# Nanobody substitutions at a glutaredoxin surface

The site on this glutaredoxin from Enterobacteriaceae posed a problem of mixed chemistry. Hydrophobic side chains lay among charged and amide groups on its helices and loops, so a binder had to cover the former without leaving the latter short of partners. All structures and binding verdicts here came from prediction, not measurement.

Target sequence: MSINSDGKPLLTGKRSPAIEEWLRKVNGYANKLLLPRFAKSAFDEFSTPAARKYFVDKKEASAGNFADLLAHSDGLIKNISDDLRALDKLIVKPNAVNGELSEDDIQLFPLLRNLTLVAGINWPSRVADYRDNMAKQTQINLLSSMAI

Starting nanobody: EVQLVESGGRLVRTGGSLRLSCAASGYTSGTEIMGWFRQAPGKEREVVAAIMGGNVLKWYADSVKGRFTISRDNAKNTVYLQMNSLKPEDTAVYYCARGGAFGYFFYDESEYDYWGQGTQVTVSS

Computed backbone of the complex, before any changes:
Amino acid sequence: MSINSDGKPLLTGKRSPAIEEWLRKVNGYANKLLLPRFAKSAFDEFSTPAARKYFVDKKEASAGNFADLLAHSDGLIKNISDDLRALDKLIVKPNAVNGELSEDDIQLFPLLRNLTLVAGINWPSRVADYRDNMAKQTQINLLSSMAI
Amino acid sequence: EVQLVESGGRLVRTGGSLRLSCAASGYTSGTEIMGWFRQAPGKEREVVAAIMGGNVLKWYADSVKGRFTISRDNAKNTVYLQMNSLKPEDTAVYYCARGGAFGYFFYDESEYDYWGQGTQVTVSS
């Protein structure tokens, strides 16, 4: 996708009600899987105890105790694996969830990329293809090497 | 650790053009969501444009579509906002912001953990 030098929209695809509903559902619980794992990650942003404490204090207020969330992940890992199977049926193209790049891709791909931090997820083939194609296209690295 | 410094804001005439720069220092991978926000006098801060990854996924507020362009130069760790056809209503302090390592809701300012100090853009009649 090229840069629009005149400021014209770069995302020409329409949003899909089915994708928007899927995102709403998953965003209702995804942070309970993601935030505890992010807090334990090797990102340089958390290179000091103070930076890590700031993140934890800020996010636990809404997500709950991170140690408890991490210890009780199995149910949510099953839930996201089931929801990914539903998403698998909705993908139109591996490089654009709705066939042409849209605001749905801007919300969906970062979520899928972040979910690679969660060990134990069953990734359906079309979702995995989309995830991998978007990572290549955007030059955004997946987080699988830090999965827990 | 991560520091963001905006520059390039100044007074311009209606219809003019201006390019803002946001230099990032500290660790950045260049793969995070970066955004430009603005706050006009007496108004809430609002997202103007966002970019994810290199220069592939870009989003613009309706009020600036067709006039503003966001871009990123990873070699310089710099994000730009090219503003064309400026209007008096574009007068605001413009802020560069970085989503945390898990930036995902680019239009929700609470998802941005790092902010610059802002640069003033004033568009005269």

Residues were numbered sequentially along each chain, not by an antibody scheme. The starting nanobody met the target mainly through CDR2 and CDR3. Each mutant was made from the best design so far and compared with it.

## L57T

Leu57 in the binder's CDR2 rested against target Ile106 and Thr138. In terms of predicted binding, L57T was a large step backward from the starting design. The mutant could not be placed reliably on the target, so its contacts were unknown. Threonine, being shorter and more polar, may have covered this patch poorly.

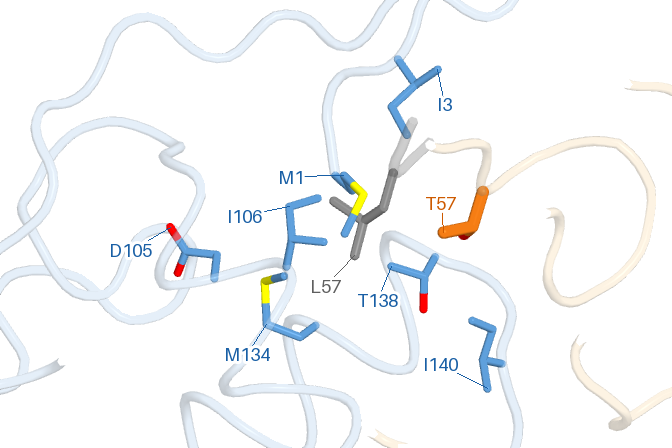
L57T near target Ile106, Met134 and Thr138, with the old side chain in gray, the new one in orange and target residues in blue. Throughout, dashed lines are the polar contacts of just the one model drawn; the text goes by what most predictions agree on, which may be fewer bonds.

## L57Y

The same leucine, lying against target Ile106 and Thr138, became tyrosine. With L57Y included, the binder was expected to underperform the starting design. Again no trustworthy pose emerged. Together with threonine, this suggested that the position suited a nonpolar side chain of about leucine's size.

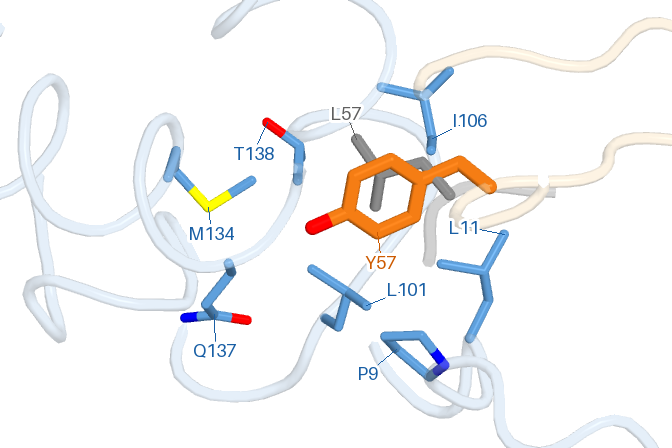
L57Y among target Leu101, Ile106, Met134 and Thr138.

## V56S

Binder Val56, also in CDR2, lay against target Gln137 and Thr138. In the V56S mutant, the modelled bond with the target was about as strong as in the starting design, which was retained. Serine kept the Thr138 contact in a shifted pose. These polar neighbors apparently had little need of a hydrophobic partner.

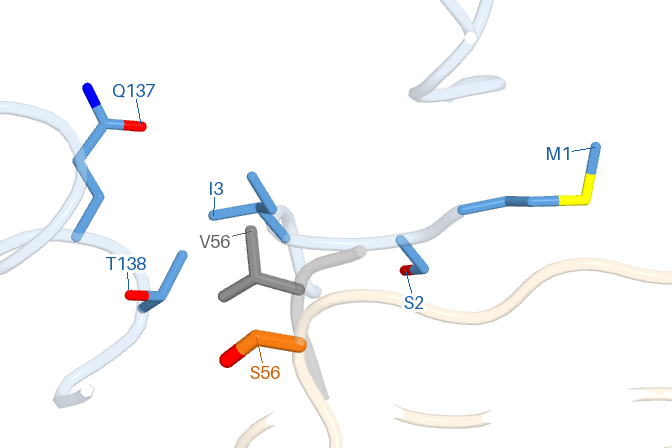
V56S beside target Gln137 and Thr138.

## A101W

Ala101 in the binder's CDR3 touched target Phe43 and made a backbone hydrogen bond to target Arg113. For predicted binding, A101W was neither a gain nor a loss, and it was not kept. Tryptophan reached target Phe38, Glu45 and Phe46, and the backbone bond moved to Asn114. The new contacts may simply have offset those given up.

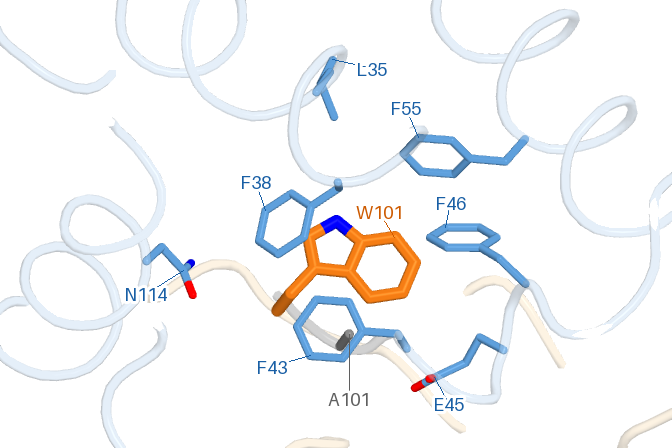
A101W among target Phe38, Phe43, Glu45, Phe46 and Asn114.

## G53A + K58R + A101W

In CDR2, binder Gly53 grazed target Thr138 and Ile140, and Lys58 grazed target Ile106. Ala101 still met target Phe43 and Arg113. With all three substitutions included, the binder was predicted to track the starting design closely, and none was carried forward.

The pose shifted, placing Trp101 against target Glu45, Phe46 and Phe55, while Ala53 stayed peripheral. Arg58 formed a salt bridge with target Asp6 but also approached target Lys8, so attraction and repulsion may have cancelled.

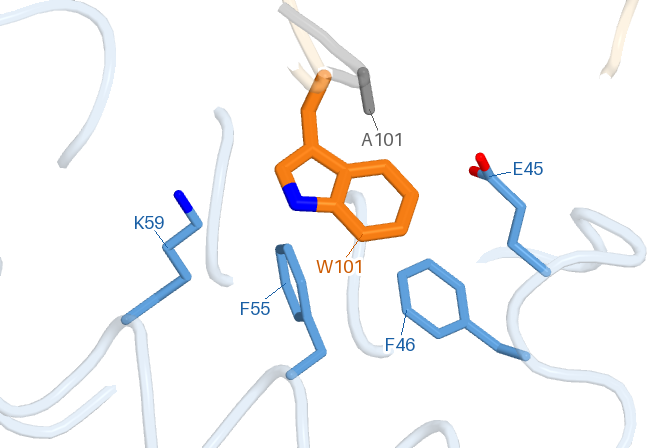
A101W near target Glu45, Phe46 and Phe55, with the old binder laid onto the new pose.

## F102M

Binder Phe102 in CDR3 sat against target Phe38 and Asn114. In the F102M mutant, the computed bond with the target was far stronger than in the starting design, making it the best design so far.

The binder shifted, and Met102 settled against target Leu34, Leu35 and Phe38, with a backbone hydrogen bond to Asn114. A flexible thioether chain probably fitted this hydrophobic helical surface better than a rigid ring. The gain came even though binder Asp113 moved close to the like-charged target Glu45.

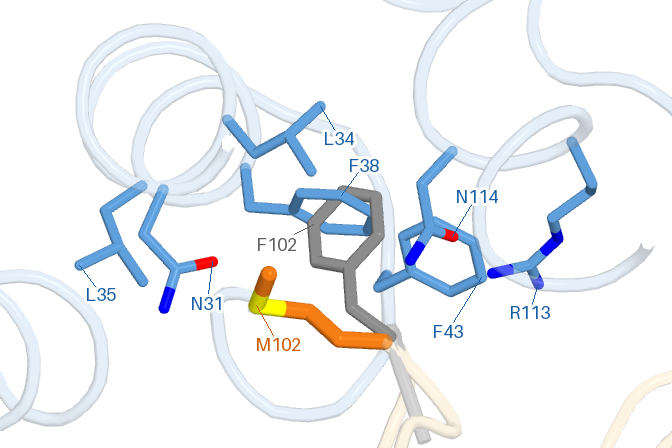
F102M among target Leu34, Leu35, Phe38 and Asn114.

## N55D + W59Y + Y107N

Binder Trp59 in CDR2 hydrogen-bonded to target Glu103 and leaned on both Glu103 and Ile106. Asn55 in CDR2 only brushed target Leu10, as Tyr107 in CDR3 did target Gln107. In terms of predicted binding, the combination was a step backward from the best design so far.

Tyr59 scarcely reached either of tryptophan's partners, and Asp55 and Asn107 made no lasting target contact. Loss of the indole was a plausible cause, though this mutant did not separate the three effects.

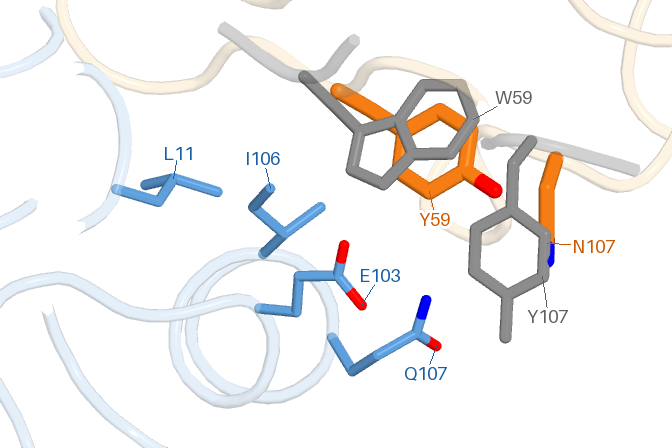
W59Y and Y107N near target Glu103, Ile106 and Gln107.

## G53D + L57I + A101L

Binder Gly53 lay just within reach of target Thr138 and Ile140, and Leu57 now contacted target Leu101, Met134 and Thr138. Ala101 touched target Phe38 and Phe43, with backbone hydrogen bonds to Glu45 and Arg113. With these substitutions included, the binder was expected to fall far short of the best design so far.

There was no reliable pose to explain why. A carboxylate crowded into glycine's place, altered branching at 57 or extra bulk at 101 could each have contributed.

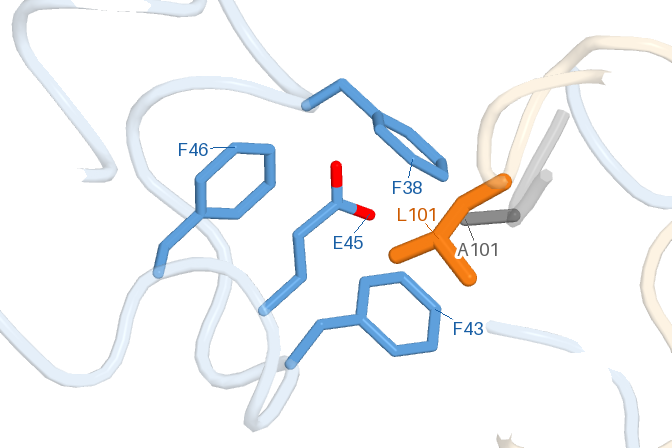
A101L near target Phe38, Phe43, Glu45 and Phe46.

## A101H

Binder Ala101, set against target Phe38 and Phe43 and bonded through its backbone to Glu45 and Arg113, was replaced alone. In the A101H mutant, the predicted bond with the target was weaker than in the best design so far.

Histidine kept both phenylalanine contacts and hydrogen-bonded to target Glu45, but the backbone bond to that residue disappeared. Among gains and losses elsewhere, binder Trp59 lost its hydrogen bond to target Glu103. Accommodating the ring may have cost more across the interface than it returned locally.

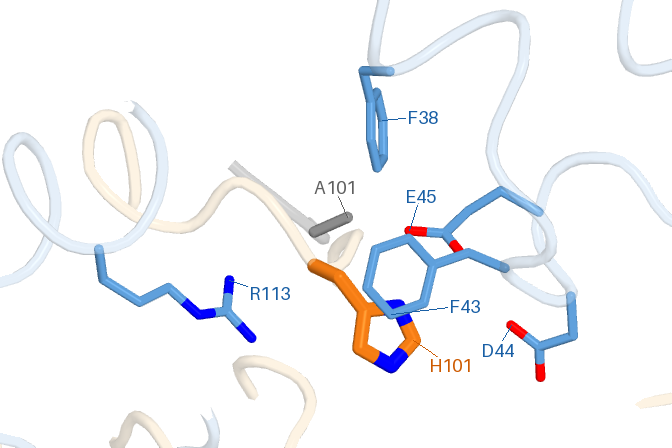
A101H beside target Phe38, Phe43, Glu45 and Arg113.

## M52F

Met52 in the binder's CDR2 rested on target Pro110 and Ile140. In terms of predicted binding, M52F was an improvement, and it was carried forward with F102M.

Phenylalanine kept both contacts and added target Ile106 and Phe109. Nearby, binder Leu57 gained contact with target Asp105, Ile106 and Phe109. The broad ring probably filled this nonpolar patch more completely and helped seat the leucine.

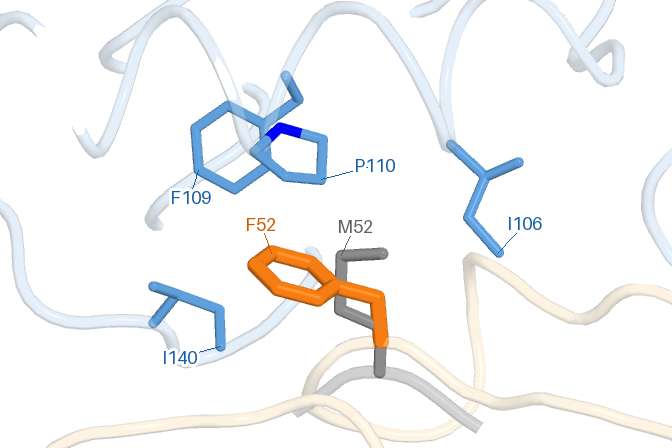
M52F among target Ile106, Phe109, Pro110 and Ile140.

## M102F

Binder Met102, which lay against target Leu34, Leu35 and Phe38 with a backbone hydrogen bond to Asn114, was returned to phenylalanine. With M102F included, the binder was predicted to underperform the best design so far. The ring only skimmed target Phe38 and Asn114, supporting the inference that methionine's flexibility let it reach the leucines.

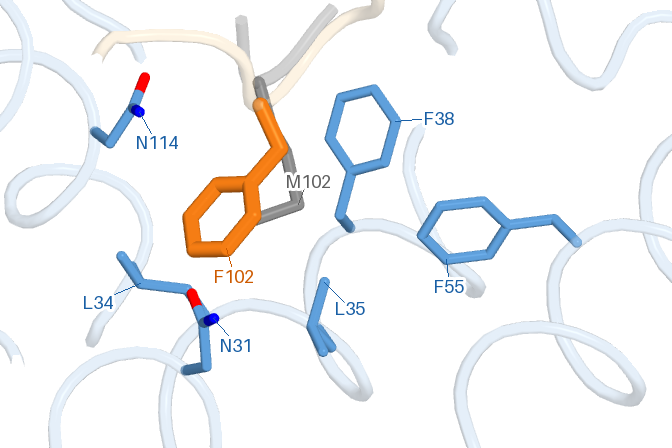
M102F near target Leu34, Leu35, Phe38 and Asn114.

## K58W

Binder Lys58 now lay along Leu10 in a target loop. In the K58W mutant, the modelled bond with the target was far weaker than in the best design so far.

Tryptophan pressed against target Pro9 and hydrogen-bonded to its backbone. Meanwhile binder Leu57 exchanged target Asp105 and Phe109 for Leu101. The bulky indole may have drawn its neighbor out of a better position.

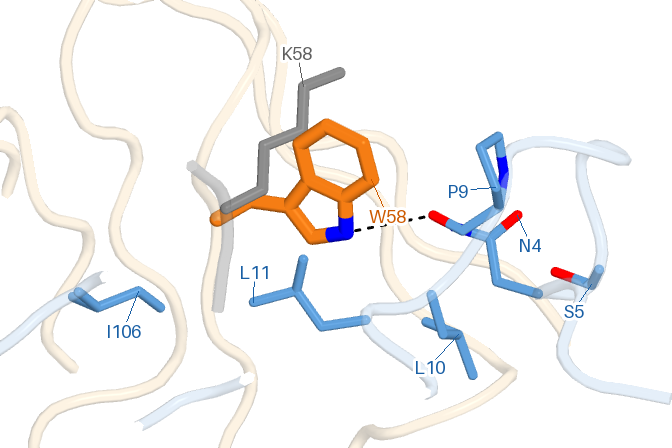
K58W near target Pro9, Leu10 and Leu11.

## F52E

Binder Phe52 covered target Ile106, Phe109, Pro110 and Ile140. For predicted binding, F52E was a large step backward from the best design so far. Glutamate touched only target Thr138 and Ile140. It probably both left the helical patch poorly covered and paid a desolvation cost for bringing a charge to a nonpolar surface.

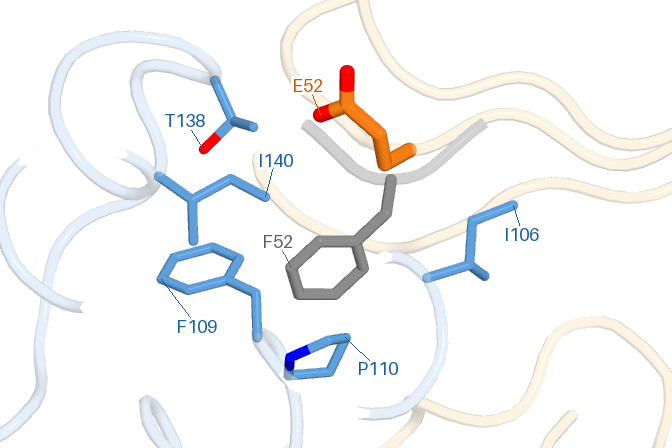
F52E among target Ile106, Phe109, Pro110, Thr138 and Ile140.

## T31S + G100R + Y104Q

Binder Thr31 in CDR1 grazed target Arg113, and Gly100 in CDR3 grazed target Glu45. Tyr104, also in CDR3, hydrogen-bonded to target Asn27 and lay against Pro110, Leu111 and Asn114. With these substitutions included, the binder was expected to outbind the best design so far, and all three were kept.

Gln104 hydrogen-bonded to both target asparagines while still touching Pro110 and Leu111. Binder Met102 gained target Phe43, Asn114 and Leu117 but lost Leu35. Ser31 had no steady contact, and Arg100 hardly reached target Glu45. Amide pairing at 104 offered a plausible explanation, but no substitution was tested alone.

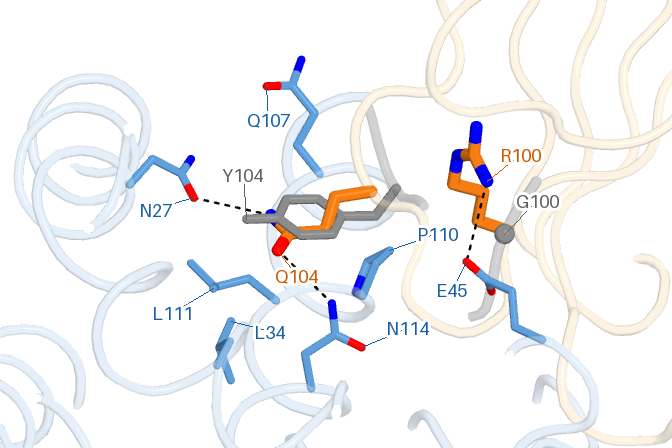
Y104Q and G100R with target Asn27, Glu45, Pro110, Leu111 and Asn114.

## F52Y + L57M + A101H

Binder Phe52 covered target Ile106, Phe109, Pro110 and Ile140, while Leu57 contacted target Asp105, Ile106, Phe109, Met134 and Thr138. Ala101 met target Phe38, Phe43, Glu45 and Arg113. In this mutant, the computed bond with the target was weaker than in the best design so far.

Tyr52 lost target Ile106, Met57 kept all of leucine's partners, and His101 gave up target Phe38 while adding a hydrogen bond to Glu45. Histidine had already been unfavorable alone and may have contributed again, leaving the other two effects unresolved.

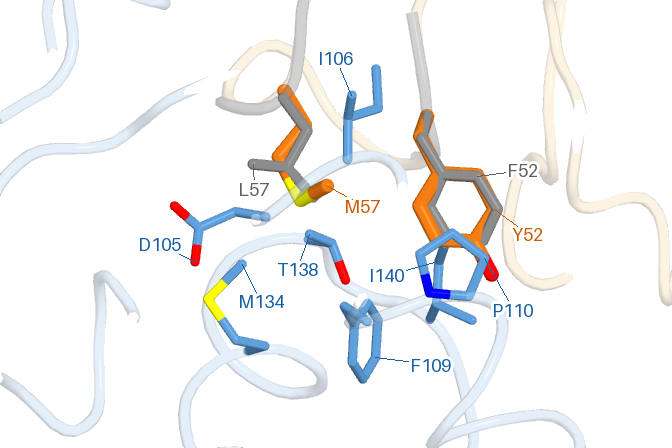
L57M and F52Y among target Ile106, Phe109, Pro110, Met134 and Ile140.

## W59S

Binder Trp59 lay across target Glu103 and Ile106 and hydrogen-bonded to the glutamate. In terms of predicted binding, W59S was a step backward from the best design so far. Serine made only glancing contact with either residue, and new contacts elsewhere, to target Asn4 and Gln139, did not compensate. The indole probably mattered because it combined a wide nonpolar face with a well-placed hydrogen-bond donor.

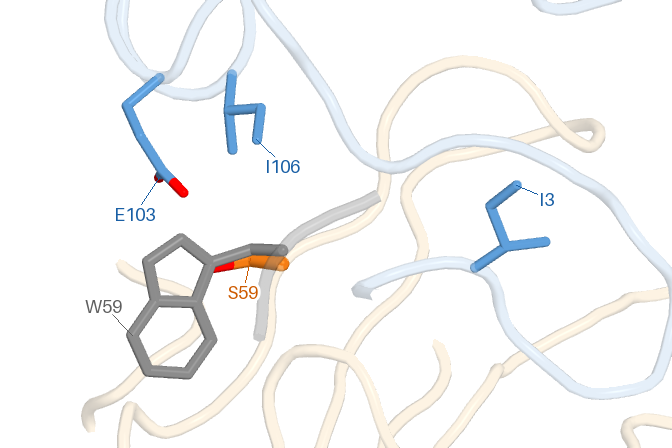
W59S beside target Glu103 and Ile106.

## T31S + M52F + G100R + F102M + Y104Q

The best design overall carried these five substitutions. It was predicted to bind far better than the starting nanobody, and its interface was modelled with confidence.

Final sequence: EVQLVESGGRLVRTGGSLRLSCAASGYTSGSEIMGWFRQAPGKEREVVAAIFGGNVLKWYADSVKGRFTISRDNAKNTVYLQMNSLKPEDTAVYYCARGRAMGQFFYDESEYDYWGQGTQVTVSS

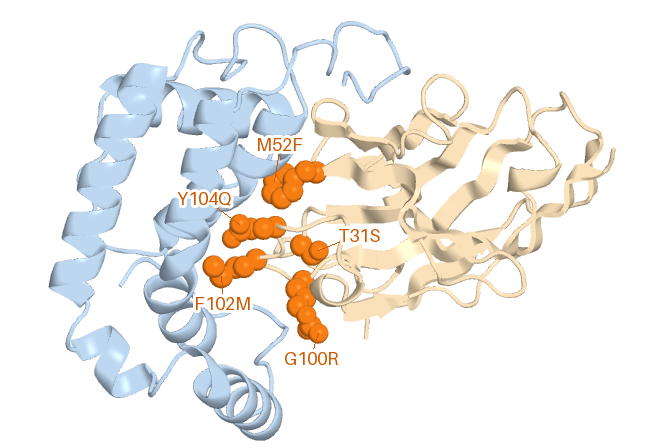
The whole final complex, with the target in pale blue, the binder in pale orange and side chains that differ from the start as orange spheres.

## What the predictions favored

In CDR2, the predictions favored nonpolar cover for target Ile106, Phe109, Pro110, Met134 and Ile140, supplied by phenylalanine at binder position 52 and leucine at 57. Tryptophan at 59 extended that cover and bonded to target Glu103, while Gly54 paired backbone to backbone with target Thr138. Position 56 tolerated serine.

In CDR3, they favored flexible, hydrophobic methionine at 102, against target Leu34, Phe38, Phe43 and Leu117. Alanine sufficed at 101, where the backbone made the hydrogen bonds and no larger residue brought a gain. An amide at 104 matched target Asn27 and Asn114, although it was assessed only alongside Ser31 and Arg100.

The substitutions to avoid were a negative charge at 52, threonine or tyrosine at 57, tryptophan at 58, a small residue at 59, histidine at 101 and phenylalanine at 102. Added bulk was a poor bargain when it won a local hydrogen bond but disturbed the contacts of binder Leu57 or Trp59.